The starting design was a 94-residue minibinder set against a bacterial YgiT-type zinc finger domain-containing protein, with one strand paired to the target's backbone and a helix resting on a target helix. All structures and binding effects described here were inferred by computation, and none was measured.

Target sequence: MKCDFCGNEGVNIRKVSRTYGKGKDLLVIENIPVISCPECGESYLTAETLHEIERIKSNRKNLAVARFVEVANFGEENPPLAV

Starting binder sequence: GKWRIERKSDGSLLIYKEGVSLEYASITIYEKGNVWVLQYFDGGNSEKVAFDKKYADAIINEIIRRLKKLDFENMSFEEIISIAASVLEEVINQ

A model of the two together, with the target as the first chain:
Amino acid sequence: MKCDFCGNEGVNIRKVSRTYGKGKDLLVIENIPVISCPECGESYLTAETLHEIERIKSNRKNLAVARFVEVANFGEENPPLAV
Amino acid sequence: GKWRIERKSDGSLLIYKEGVSLEYASITIYEKGNVWVLQYFDGGNSEKVAFDKKYADAIINEIIRRLKKLDFENMSFEEIISIAASVLEEVINQ
């Protein structure tokens, strides 16, 4: 696989997690394949990956699984009791 | 604010929201070296897609065409990004 920016053949695929939205609308997408070039330092997606991210966001009711997550507010000294 | 579209004299495209910094909510399509790039900023996240220059006019014109047929000025950012992503994939993978 060649880097689209510099043509280097030694690109890596990194699997990353990204968060979208906030509060009760927070969505996490795991295992997003990001192309990473060690030569020029660019990190980028394919068009197909970008489209897949948007497909997941638009159909999250069918594609996402609800899980408990711990949420901390930056600088909070006395958080409310955990549920 | 309302979403705006600017086609710049160098052929690049900027989609942004009035009153919001570009680094927080925008889509840009621009030439960098030997490729063209779609880059978007969403609340501190930035993603890029590179594509061959032969697709640049088709991608830009189709994004503009689709957004102008809708009430894009009042759409959500997610809807605008979704349109751009669809155009990229459709044009590149034809």

On the binder's fifth strand, E47 and K48 formed salt bridges with target R18 and E42, V49 lay against target L45, T46, A47 and L50, and A50 met target D4 and F5. From neighboring strands, binder K32, V35 and V37 gathered around that same F5, while binder Y40 reached target L50. The binder's second helix ran along target E48, L50, H51, E54 and K57.

The first mutant changed the binder's E to N at position 78 and A to Y at position 85, and it came out far behind the start in the prediction. Both sites lay in the second helix, where E78 had touched target K57 and A85 had nestled among target L50, H51 and E54. The mutant had no reliable pose. Tyrosine may have been too large for alanine's space, though the two mutations were not separated.

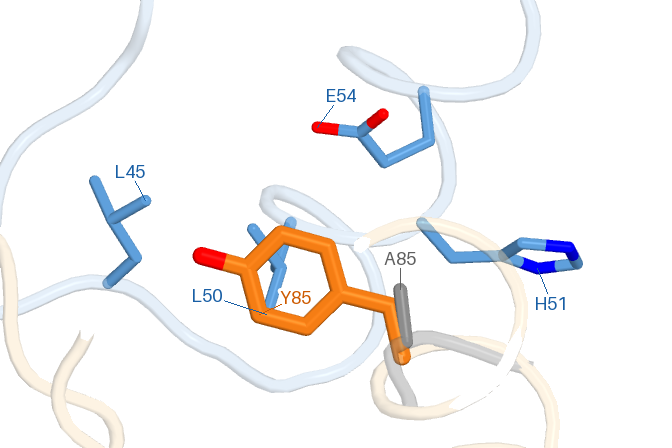
A to Y at position 85, overlaid on the earlier pose near target L50, H51 and E54, with the old side chain gray, the new one orange and target residues blue. The close-ups each come from a single predicted structure, whose polar contacts are dashed; only those that persist from model to model count as bonds in the text.

Pairing A to H at position 50 with A to Y at position 85 was predicted to diminish binding greatly. Alanine 50 had sat against target D4 and F5, so two small interface residues became rings at once, and the binder could not be placed with confidence. The recurring tyrosine was a suspect, but histidine could also have crowded the target.

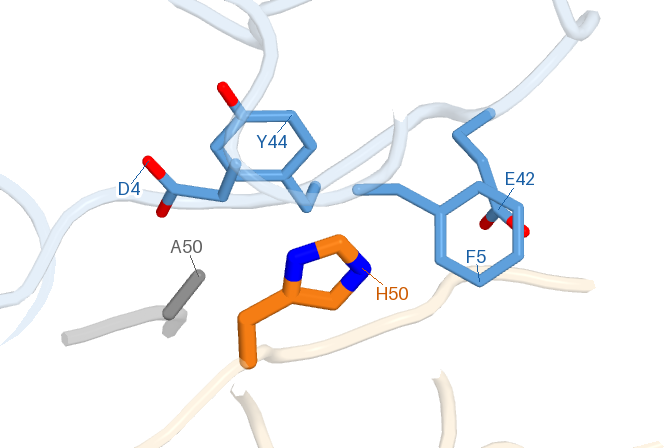
A to H at position 50, beside target D4, F5, E42 and Y44.

A mutant with Y to W at position 40 and K to N at position 48 was far inferior by the score. Y40, on the fourth strand, had leaned on target L50, while K48 had paired with target E42 and lain along target Y44. No trustworthy complex emerged, leaving added bulk and lost charge as equally possible causes.

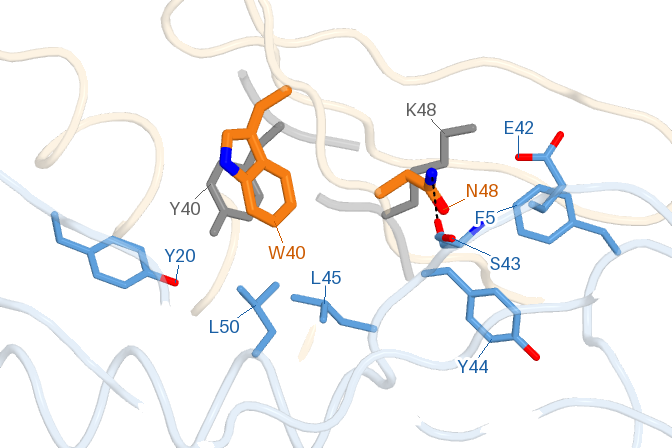
K to N at position 48 and Y to W at position 40, with target E42, Y44, L45 and L50.

On its own, K to A at position 48 was predicted to be harmful, and the pose became uncertain. Alanine can still make a backbone hydrogen bond like the one to target L45, but it has neither the charge to pair with target E42 nor the length to cover target Y44. The lysine side chain itself therefore seemed to matter.

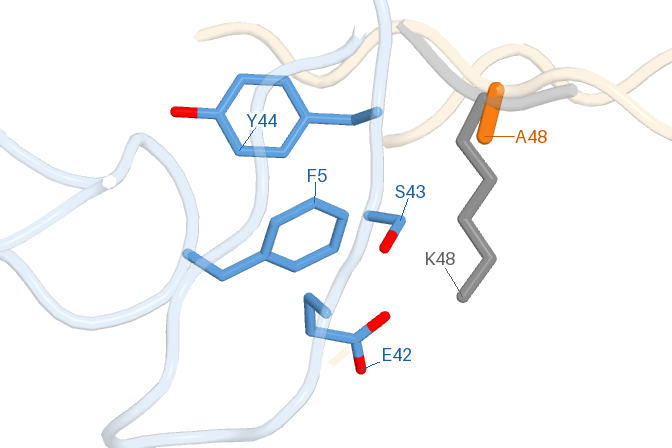
K to A at position 48, facing target F5, E42, S43 and Y44.

Changing N to G at position 45 and A to P at position 50 was predicted to boost binding greatly, and this mutant replaced the start as the best design so far. Glycine gave up the loop's hydrogen bond to the backbone of target T19. Proline kept the contacts with target D4 and F5 and added target Y44. Elsewhere, binder E47 settled against target R18, and binder E89 lost its hydrogen bond to target H51. Proline stiffens a backbone and sits well against aromatic rings, a plausible source of the gain, although this pair alone could not assign the credit.

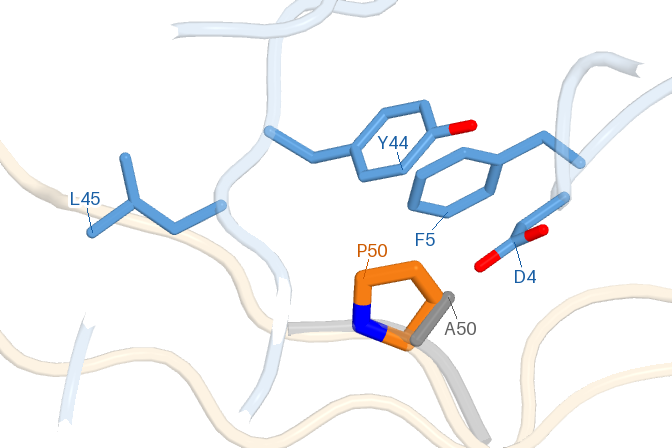
A to P at position 50, among target D4, F5, Y44 and L45.

Built on that design, Y to F at position 40 with E to F at position 47 came out behind in the prediction. F40 still touched target L50, and F47 still touched target R18 and L45, but the salt bridge to R18 was gone. Losing that charge pair was the likelier cost, though the missing tyrosine hydroxyl may have contributed.

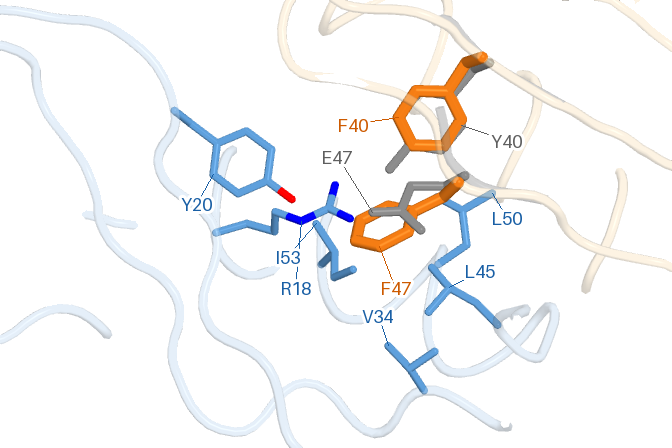
E to F at position 47 and Y to F at position 40, near target R18, Y20, L45 and L50.

The single mutation P to K at position 50 was far inferior by the score. Lysine made a salt bridge with target D4 and stayed on target Y44, but it left target F5. Binder V37 also lost F5, and packing slipped at target R18 and E54, despite new helix contacts with target H51. A new charge pair apparently could not replace a close fit around the phenylalanine.

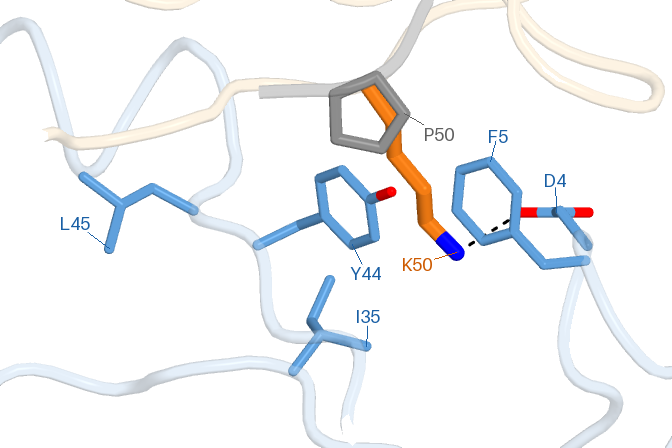
P to K at position 50, next to target D4, F5 and Y44.

In the second helix, S to D at position 86 was predicted to be harmless but brought no clear benefit, so it was not kept. Serine had only grazed target H51, whereas aspartate formed a hydrogen bond with it. Binder V49 meanwhile lost touch with target T46. Hydrogen bonds at an interface's rim compete with water, which may be why this one added so little.

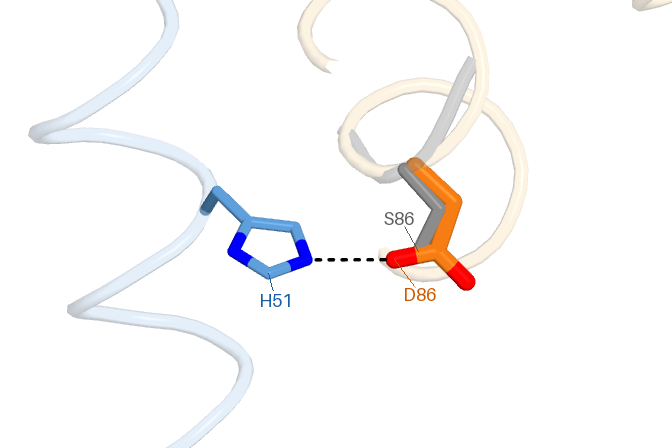
S to D at position 86, opposite target H51.

The mutation I to L at position 81 came out ahead in the prediction and joined the best design so far. Both side chains rested on target E54, so the contacts did not explain the gain. Leucine generally suits a helix better than isoleucine, which branches close to the backbone, and it may have steadied this part of the binder.

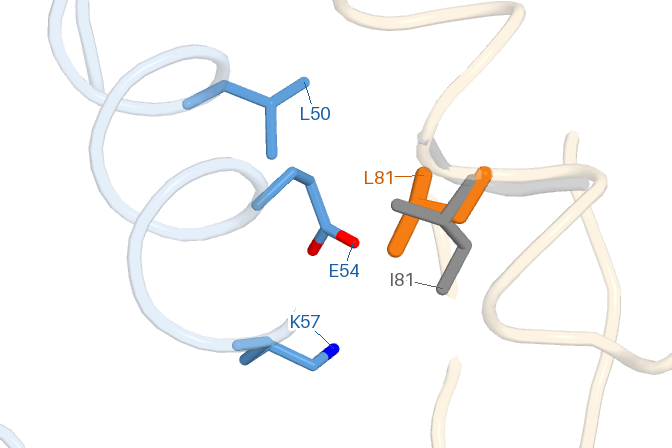
I to L at position 81, alongside target L50, E54 and K57.

Together, V to A at position 49 and L to I at position 88 were predicted to be very harmful. Valine had spanned target L45, T46, A47 and L50, and alanine reached only L50. Position 88 stayed on target A47, while nearby helix contacts shifted from target E54 toward H51. A gap in the hydrophobic center seemed the simplest explanation, although isoleucine in the helix could have shared the blame.

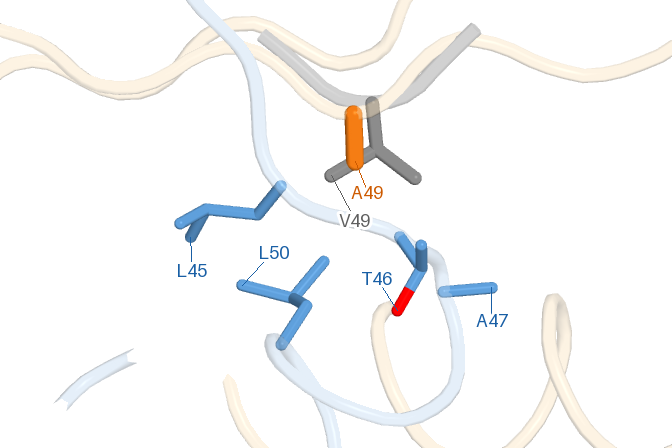
V to A at position 49, against target L45, T46, A47 and L50.

Combining F to N at position 41 with P to A at position 50 left the mutant far behind in the prediction. Neither residue at position 41 made a lasting target contact, and alanine touched target D4, F5 and Y44 as proline had. Binder E47 lost target L45, and binder V35 gained target D4. These modest shifts explained little. Losing proline's rigidity, or any support that F41 gave the binder's own fold, may have mattered more.

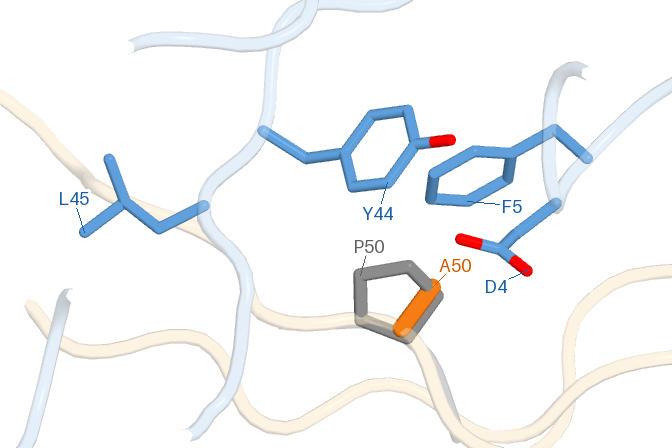
P to A at position 50, with target D4, F5, Y44 and L45.

With L to F at position 81, the binder was inferior by the score. The ring kept leucine's contact with target E54 and also reached target L50, so touching more of the target did not ensure a better result. Perhaps the bulkier, stiffer side chain fitted less comfortably between the helices.

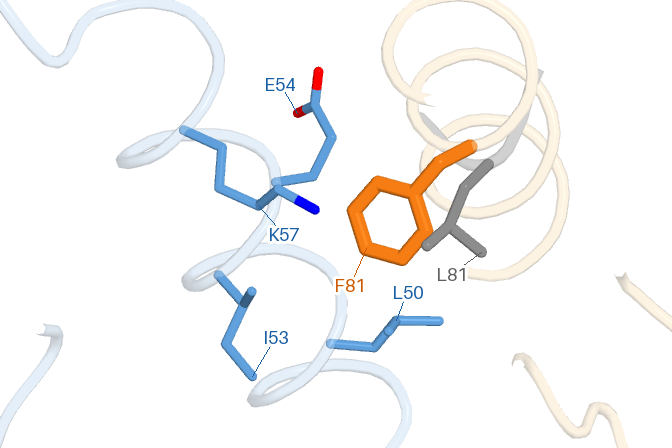
L to F at position 81, near target L50, I53, E54 and K57.

The mutations V to F at position 35 and L to V at position 88 were predicted to diminish binding sharply. V35 had helped enclose target F5, and L88 had covered target A47. With no dependable pose to inspect, crowding at the first site and a shortened reach at the second remained conjectures.

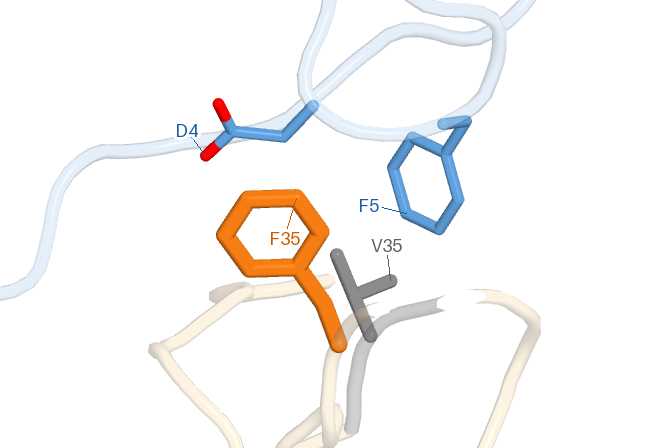
V to F at position 35, beside target D4 and F5.

A mutant carrying V to N at position 49 and P to H at position 50 came out far behind in the prediction. These neighbors had covered the target's L45 to L50 patch and its aromatic F5 and Y44, and after the change no convincing placement was found. A polar amide probably suited the hydrophobic patch poorly, and histidine lacked proline's compact shape, but their effects could not be told apart.

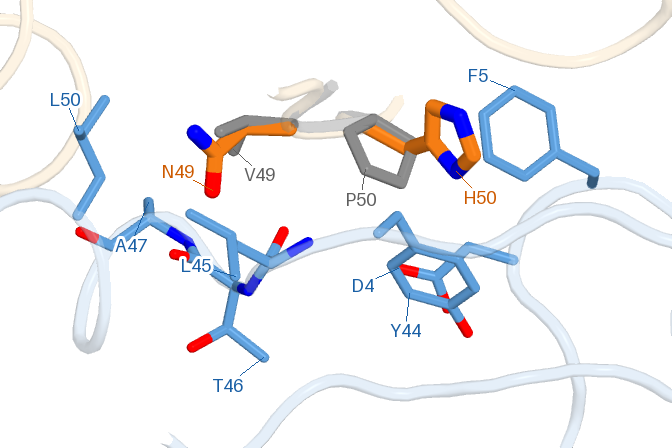
V to N at position 49 and P to H at position 50, overlaid on the earlier pose by target F5, Y44, L45 and L50.

Changing G to N at position 45 and E to V at position 89 was predicted to be helpful, and both mutations entered the best design so far. Asparagine restored the hydrogen bond to the backbone of target T19 and touched target R18. Valine removed a negative charge close to target E48, kept target H51 and added target A47, while binder A85 regained H51. Relief of repulsion, extra nonpolar packing and the loop's hydrogen bond could each have contributed.

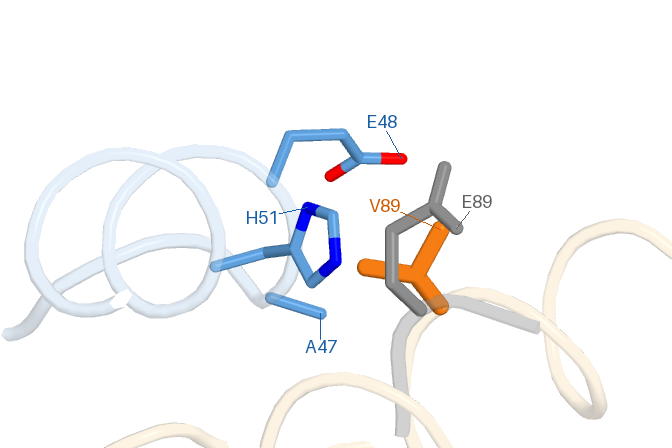
E to V at position 89, facing target A47, E48 and H51.

On that background, P to M at position 50 was predicted to diminish binding. Methionine met the same target residues, D4, F5 and Y44. Binder V49 even regained target T46, and binder S86 and N93 formed hydrogen bonds to target H51 and E48. The contacts thus offered no reason for the loss, which hinted again that proline's shape or rigidity was what counted.

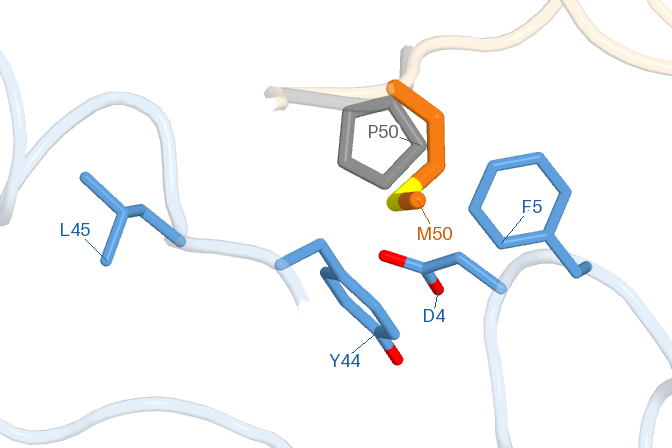
P to M at position 50, among target D4, F5, Y44 and L45.

The pair Y to D at position 40 and K to A at position 48 was far inferior by the score and gave no reliable pose. Aspartate put a charge where tyrosine had covered target L50, and alanine removed the lysine's salt bridge to target E42. The alanine had already been unfavorable alone in the starting design, and a charge beside leucine plausibly added to the cost.

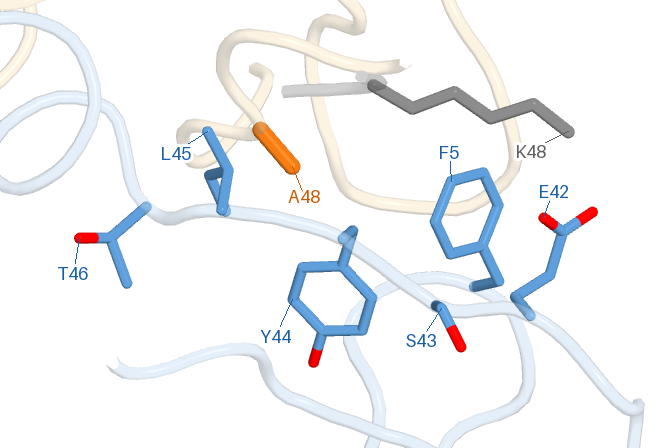
K to A at position 48, overlaid on the earlier pose near target E42, Y44 and L45.

The best design overall differed from the start by A to P at position 50, I to L at position 81 and E to V at position 89, with position 45 back at asparagine. It came out far ahead of the start in the prediction, and its interface was modelled with confidence.

Final binder sequence: GKWRIERKSDGSLLIYKEGVSLEYASITIYEKGNVWVLQYFDGGNSEKVPFDKKYADAIINEIIRRLKKLDFENMSFEEILSIAASVLVEVINQ

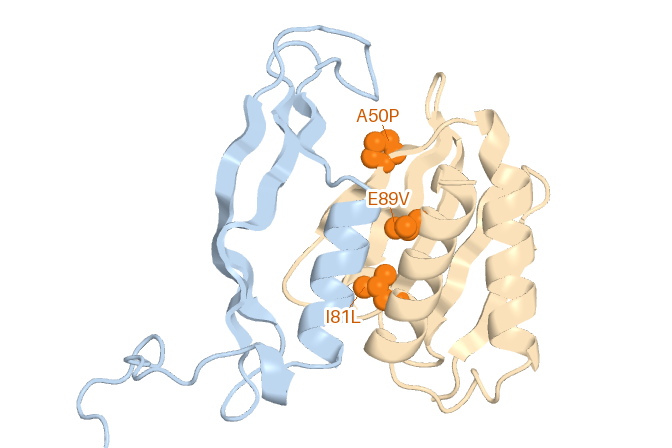
The final complex, with the target pale blue, the binder pale orange and the side chains that differ from the start as orange spheres.

Against this target, the predictions favored a binder built around its fifth strand: an acidic residue at 47 for target R18, lysine at 48 for target E42, valine at 49 for target L45, A47 and L50, and proline at 50 against target D4, F5 and Y44. Single mutations supported the lysine and proline most directly. Around them, the best design retained K32, V35 and V37 on target F5, Y40 on target L50 and N45 at target T19. Along the binder's helix, the predictions preferred leucine at 81 to isoleucine or phenylalanine. On the weaker evidence of paired mutations, they also favored a small residue at 85, leucine at 88 and a nonpolar residue at 89, near target E48.

The changes to avoid, by the same predictions, were breaking the strand's salt bridges, shrinking the hydrophobic center or making it polar, and placing large rings at binder positions 35, 50, 81 or 85. An extra hydrogen bond or salt bridge was not enough by itself to boost predicted binding, which seemed to depend more on well-fitted nonpolar side chains flanked by the existing charge pairs.